Side-chain changes in a minibinder for an HTH cro/C1-type protein

The target is an HTH cro/C1-type domain-containing protein from Bacillota.

Target sequence: MDNLTTIVREEIARQYRSVRQFAFAVGVPLSTINSALHNGVGGSSFDTVMKICKLLGIKAMADDAAFYLTDDTEKLLTQYAQLDDFGRHTVASVLQVETERCAKLKNID

Starting binder sequence: SNDYDLTVVIKFLIWFARHNNNKGEIIKALEFVIRAAREEGDDEVAEVFEELKRVVEGGDYSKREVIDEIREVLRRRQ

A model of the two together, with the target as the first chain:
């Protein structure tokens, strides 16, 4: 499963009460959204991919889609930019610890 | 309006070209990007994608060549 489809699934769950409500907001049949979430959004028309990403606030930040901004991620970056050096160090330390904890749960590394 | 800028749309196009092998859908995606470029007033970029669209329509192309051409457009915009 590609990273964009994973992020799309997560953002739908975060922002909408149901996939059906999301499909209504996009303006496409529910079956179209279900197929995209199951098979990967890349199998959809480009117009549909762009509508999905715009509604969810997802921006491609690299040409190979290695990094995406969401509204939550943009907020985090904005808050981080406001920190002094001490605050940034504290956040980086906690992030490293939590990243390692999550990697052990997924057996990544 | 408050739509994505052309650079973001082109990045999504690169992703799309890697994840969709349907020639017709790639052509439609190129048409989408051409319209976005025209709406932004970037006729030079629009013409590059028009030429790329014609190459794809002709059927004698590699996915790598298409993606490399799209990346060159991004490089010029930076």
């Amino acid at each position: 499963m590609d990273n964009l489809t994973t992020i799309v699934r997560e953002e739908i769950a975060r922002q909408y009460r149901s996939v059906r409500q999301f499909a209504f907001a996009v303006g496409v049949p529910l079956s179209t959204i279900n197929s995209a979430l199951h098979n990967g959004v890349g199998g959809s028309s480009f117009d549909t991919v762009m509508k999905i990403c715009k509604l969810l606030g997802i921006k491609a930040m690299a040409d190979d889609a290695a990094f995406y901004l969401t509204d939550d991620t943009e907020k985090l970056l904005t808050q981080y930019a406001q920190l002094d050096d001490f605050g940034r160090h504290t956040v980086a330390s906690v992030l490293q610890v939590e990243t390692e904890r999550c990697a052990k749960l997924k057996n990544i590394d | 309006s408050n739509d994505y800028d052309l650079t973001v749309v082109i990045k999504f196009l690169i992703w799309f070209a890697r994840h969709n092998n349907n020639k017709g859908e790639i052509i439609k995606a190129l048409e989408f990007v051409i319209r976005a470029a025209r709406e932004e007033g970037d006729d030079e970029v629009a013409e590059v994608f028009e030429e790329l669209k014609r190459v794809v329509e002709g059927g004698d192309y590699s996915k790598r060549e298409v993606i490399d051409e799209i990346r060159e457009v991004l490089r010029r915009r930076q």

Every structure and binding outcome described here comes from computation, not from experiment.

The first round makes the swap H19->S in helix 1 of the binder, where the histidine grazes target D2 and G42. Predicted binding is reduced. Serine stays faintly in touch with G42 but no longer reaches D2, which suggests that even this light contact benefits from the larger side chain. The starting design remains the parent, the best design so far, on which the next swap is made.

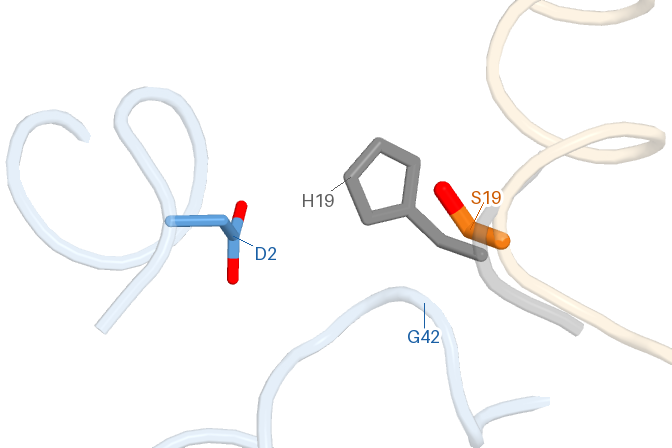
H19->S near target D2 and G42, with the old side chain in gray, the new one in orange and target residues in blue. The close-ups each come from a single predicted structure, whose polar contacts are dashed; only those that persist from model to model count as bonds in the text.

Round 2 tries K11->R, also in helix 1. The lysine lies along target A60, M61 and A62 and hydrogen-bonds to the M61 backbone. The variant is a better predicted binder and becomes the parent. Arginine covers the same loop but bonds to the backbone of A60 instead. Elsewhere, binder N2 gains a backbone hydrogen bond to target K54, and binder W15 reaches target V49, while binder F12 and R18 lose contacts. These exchanges offer no single explanation for the gain.

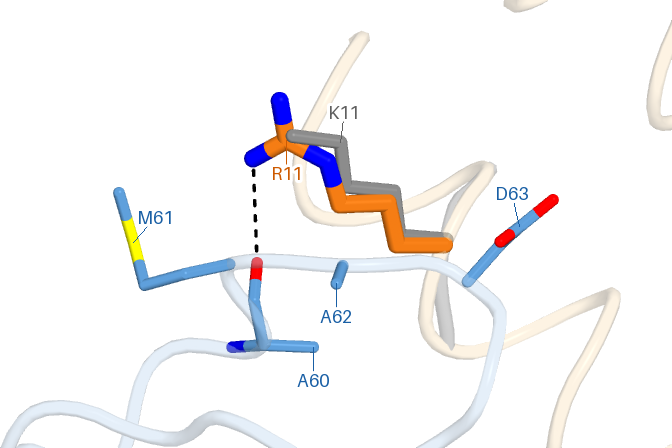
K11->R beside target A60, M61, A62 and D63.

In round 3, Y4->P alters the loop before helix 1. The tyrosine rests against target M50 and K54 and hydrogen-bonds to the backbone of C53, K54 and I58. Predicted binding is reduced. Proline makes no lasting contact with the target, and the bond from binder N2 disappears too. It probably lacks both the reach and the hydroxyl needed to fasten this loop to the end of the target helix.

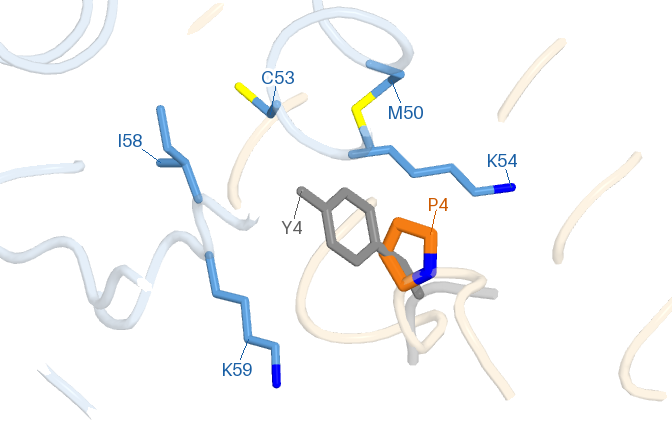
Y4->P with target M50, C53, K54, I58 and K59.

Round 4 makes R11->Y, replacing the arginine that follows target A60 to A62 and bonds to the A60 backbone. Predicted binding is essentially unchanged, so R11 stays. Tyrosine gives up the hydrogen bond but covers the same stretch and extends to target D63. Its broad ring may compensate for the missing bond.

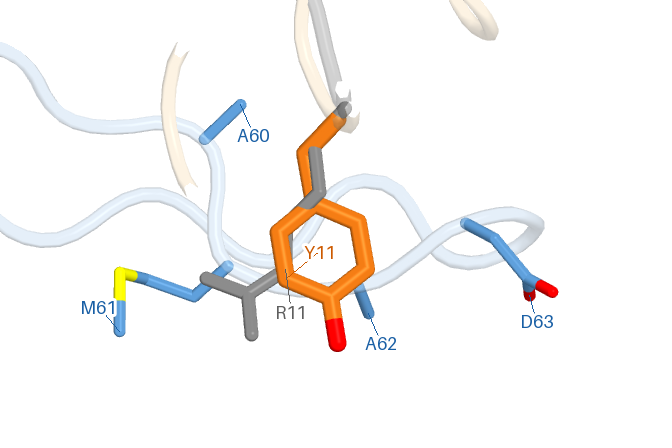
R11->Y along target A60, M61, A62 and D63.

The swap in round 5 is F12->W. This helix 1 phenylalanine sits in a largely nonpolar patch formed by target L4, F46, M50, C53, K59 and A60. The result is a much poorer predicted binder. Tryptophan keeps those neighbors and adds target I58 and Y68, while binder N2 loses its bond to target K54. The larger ring may fit only by straining the surrounding interface, so touching more of the target need not mean fitting it better.

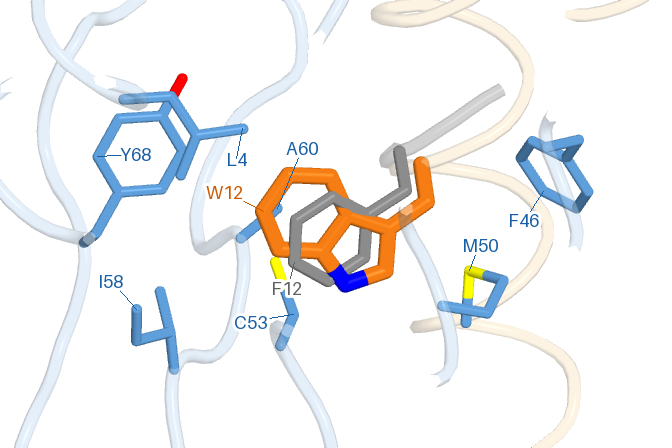
F12->W among target L4, F46, M50, C53, I58, A60 and Y68.

Round 6 introduces N2->W in the binder's opening loop, where the asparagine has a backbone hydrogen bond to target K54. Predicted binding stays about level, and the parent is kept. Tryptophan loses that bond and leans on target K59, apparently trading one peripheral contact for another of similar worth.

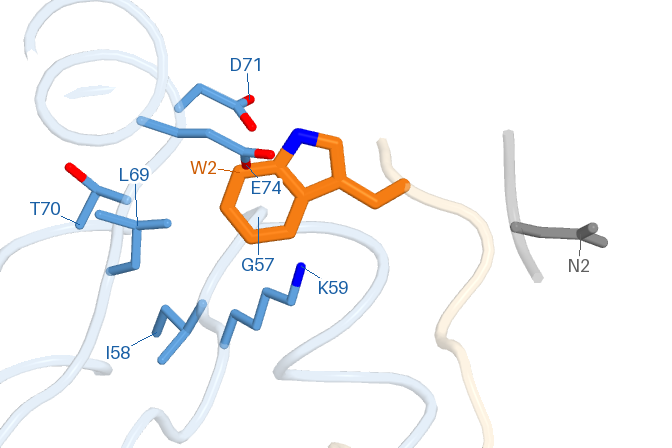
N2->W, with the old binder laid onto the new pose, near target residues including G57, I58, K59 and L69.

Round 7 brings F12->E, putting an acid in place of the ring that meets target L4, F46, M50, C53, K59 and A60. Predicted binding is roughly unchanged, and F12 is retained. Glutamate touches only target F46, V49 and M50. A charge would usually be costly among such nonpolar groups, and the contacts do not readily explain the tolerance, although new ones made by binder Y4, W15 and R18 may offset the losses.

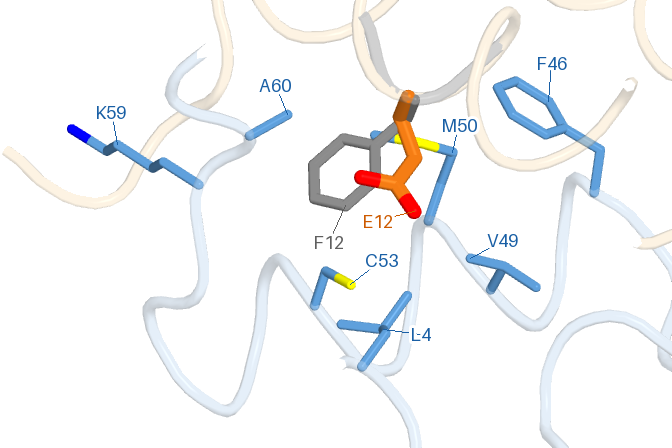
F12->E with target L4, F46, V49, M50, C53, K59 and A60.

In round 8, N20->T changes the loop after helix 1, where the asparagine hydrogen-bonds to the backbone of target G42. This is a poorer predicted binder. Threonine merely brushes G42, and the bond is gone. Both residues are polar, but the shorter, branched threonine probably cannot place its hydroxyl where the amide reaches.

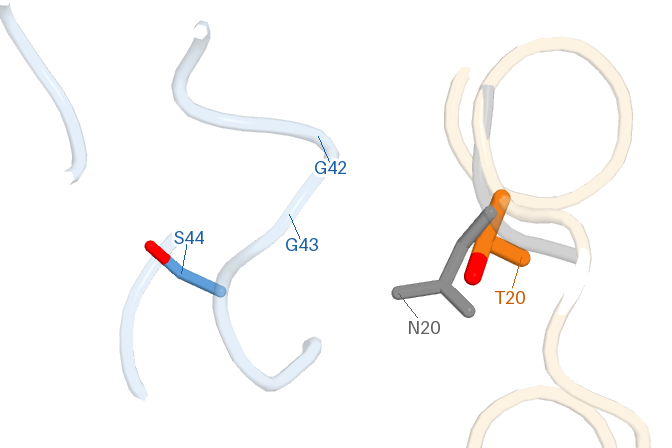
N20->T beside target G42, G43 and S44.

Round 9 combines A29->T and F32->L in helix 2. The alanine sits against target F46, and the phenylalanine spans F46, D47 and M50. Predicted binding is greatly reduced. The binder cannot be placed reliably on the target, so its new contacts are unknown. Threonine may crowd F46, or leucine may cover the patch less well, but neither swap can be blamed alone.

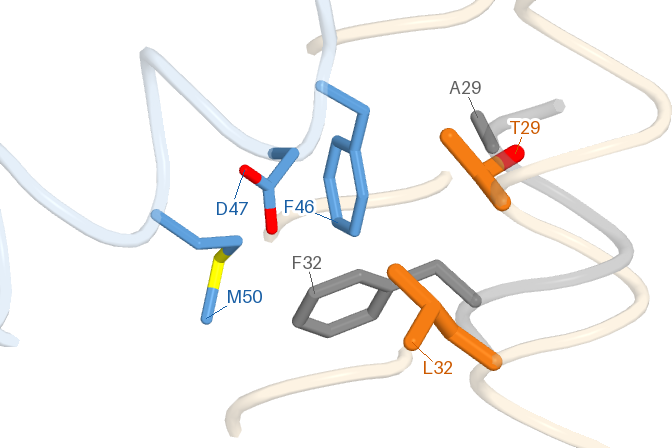
A29->T and F32->L with target F46, D47 and M50.

Round 10 tests F12->Y, adding a hydroxyl to the ring surrounded by target L4, F46, M50, C53, K59 and A60. There is little change in predicted binding, and the parent stands. Tyrosine keeps most of these contacts, reaches target Y68 and hydrogen-bonds to the backbone of target I58, for no net benefit. With tyrosine and glutamate tolerated and tryptophan heavily penalized, position 12 seems more sensitive to excess bulk than to polarity.

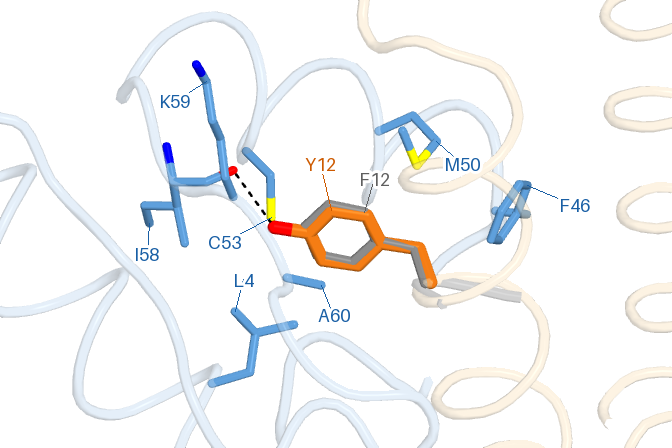
F12->Y among target L4, F46, M50, C53, I58, K59 and A60.

Round 11 makes the same chemical change one helical turn along, F16->Y, where the phenylalanine contacts target S45, F46 and V49. Predicted binding is improved, and the swap joins R11 in the parent. Tyrosine preserves those contacts, adds target S44 and hydrogen-bonds to the backbone of S44 and F46. The likely advantage is that the ring keeps its seat while the hydroxyl finds available backbone groups where a target loop enters a helix.

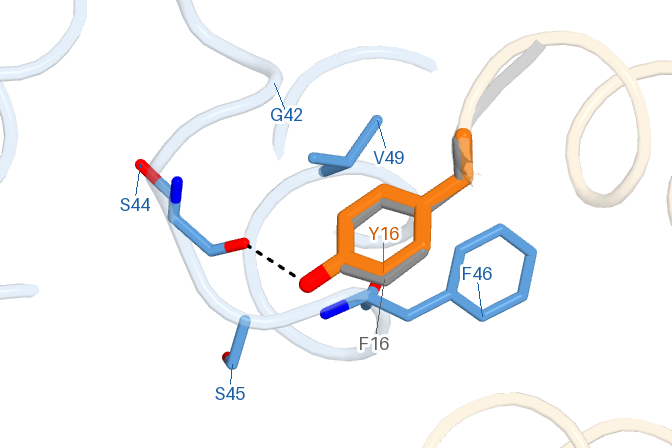
F16->Y with target G42, S44, S45, F46 and V49.

Round 12 pairs V8->E with L13->F in helix 1. The valine touches target K59 and the leucine target F46. Together the swaps give a better predicted binder, and both are carried forward. Glutamate only skims target K59 and A60, while phenylalanine takes over the contact with F46. An aromatic partner may suit F46, and the acid may feel some attraction to K59, though no salt bridge appears. Their contributions cannot be separated.

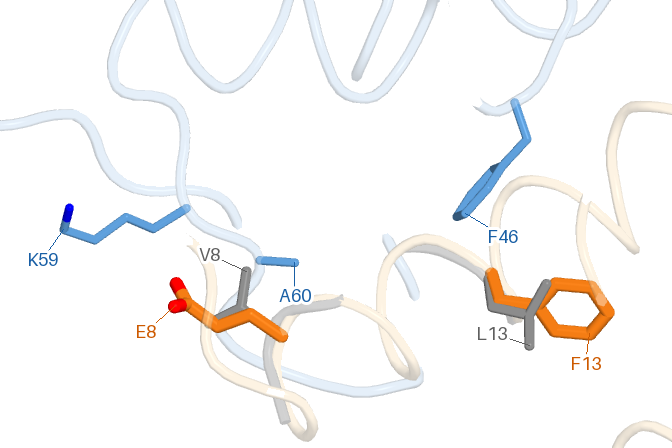
V8->E and L13->F near target F46, K59 and A60.

In round 13, V9->I and W15->L are made together in helix 1. The valine has only glancing contact with target F46 and M50, whereas the tryptophan lies against target L4, V41 and G42. Predicted binding is reduced. Isoleucine remains as marginal as valine, but leucine leaves the tryptophan's patch for target D63 and Y68, and binder R11 loses its bond to target A60. Removal of the large ring is the more plausible cause, although the pair does not isolate it.

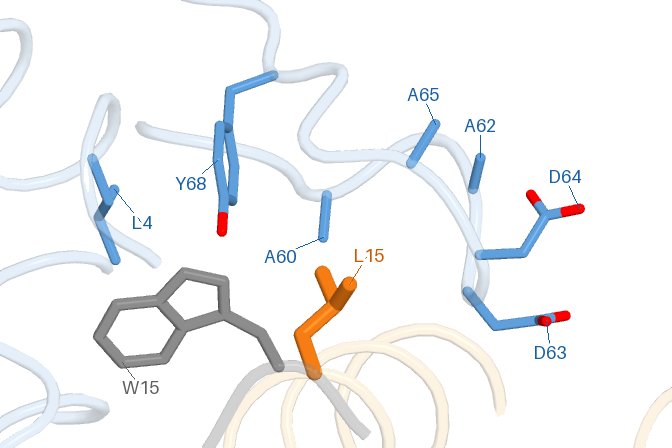
W15->L with target residues including L4, A60, D63 and Y68.

Round 14 applies R11->Q to the arginine that runs along target A60 to A62 and bonds to the A60 backbone. Predicted binding is about the same, so arginine remains. Glutamine touches only A60, without the bond, while binder I14 regains a contact with target D63. Since tyrosine and glutamine each match arginine in their respective parents, neither its charge nor its hydrogen bond appears essential, and its advantage over lysine remains unexplained.

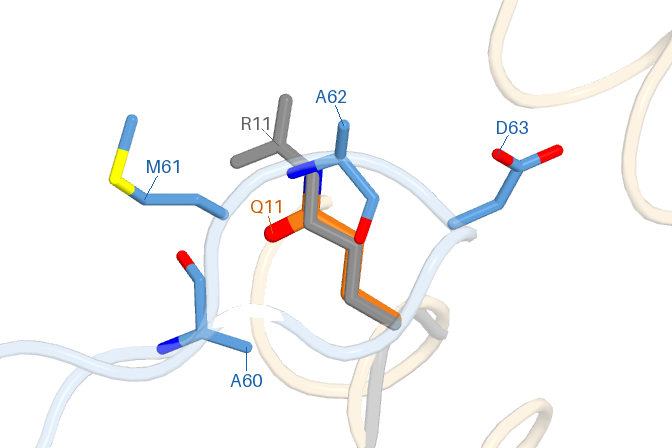
R11->Q beside target A60, M61, A62 and D63.

With E25->Q, round 15 removes a charge from helix 2 at a residue that lightly touches target S45. This leaves predicted binding effectively unchanged, and the swap is not kept. Glutamine hovers at the edge of target G43, S44 and S45, probably too loosely for the choice between acid and amide to matter.

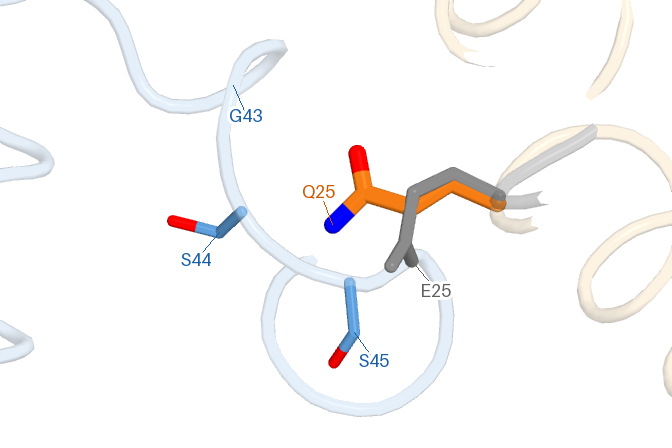
E25->Q near target G43, S44 and S45.

Round 16 tries F32->Y on the helix 2 ring that covers target F46, D47 and M50. The variant is neither a better nor a poorer predicted binder, and F32 stays. Tyrosine meets the same residues and forms no hydrogen bond with the target. The shared ring presumably does the work here.

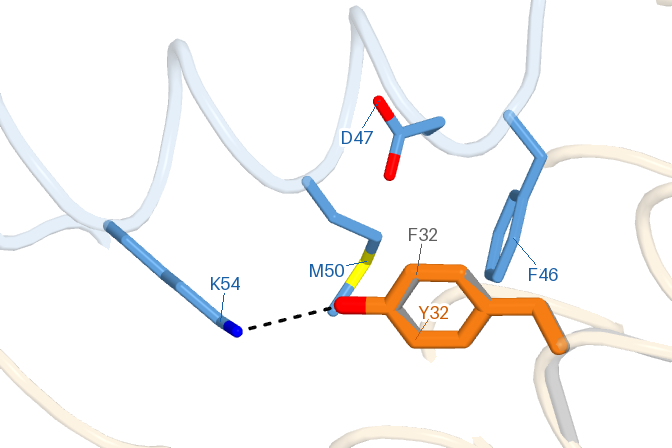
F32->Y with target F46, D47, M50 and K54.

Round 17 joins R11->Q in helix 1 with R71->F in helix 4. Binder R11 lines target A60 to A62, and binder R71 forms a salt bridge with target D63. Predicted binding is largely unchanged, and neither swap is adopted. Glutamine again touches only A60, phenylalanine rests against target D63 and D64, and binder W15 picks up target D2 and Y68. The added surface contact may make up for the lost salt bridge, which seems dispensable in this combination.

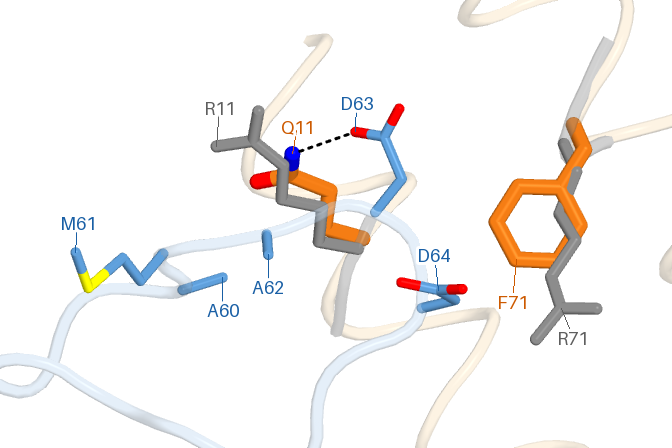
R11->Q and R71->F along target A60, M61, A62, D63 and D64.

The best design overall is the parent formed in round 12. It carries V8->E, K11->R, L13->F and F16->Y, and it is a far better predicted binder than the start, with a confidently modelled interface.

Final binder sequence: SNDYDLTEVIRFFIWYARHNNNKGEIIKALEFVIRAAREEGDDEVAEVFEELKRVVEGGDYSKREVIDEIREVLRRRQ

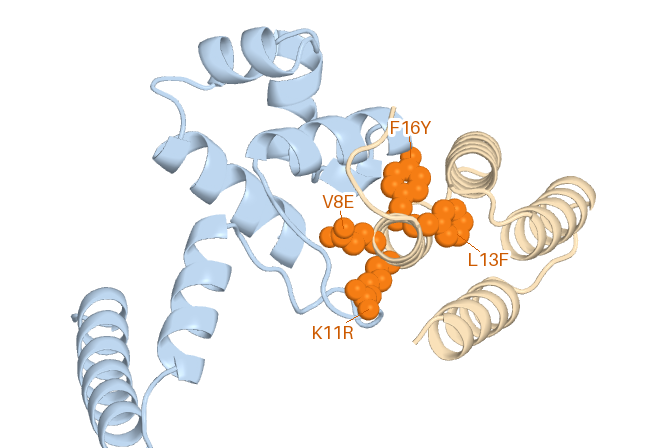
The whole final complex, with the target in pale blue, the binder in pale orange and the side chains that differ from the start as orange spheres.

The predictions favor a binder that surrounds target F46 and M50 with aromatic rings. Binder F12, F13, Y16 and F32 all meet F46, alongside the small A29, and F12 and F32 also cover M50. Binder W15 extends this surface to target L4, V41 and G42. Around that core, the predictions favor side chains able to hydrogen-bond to the target's backbone: tyrosine at 4 for C53, K54 and I58, tyrosine at 16 for S44 and F46, and asparagine at 20 for G42. Histidine is preferred to serine at 19, and E8 and F13 are supported only as a pair.

There is more latitude at binder positions 2 and 25 and along the target loop from A60 to D64. There, binder position 11 does better with arginine than lysine but also accepts tyrosine or glutamine, and position 71 accepts phenylalanine alongside Q11. The changes the predictions disfavor most are tryptophan at 12 and the combination of threonine at 29 with leucine at 32. They also argue against proline at 4, threonine at 20, and leucine at 15 together with isoleucine at 9.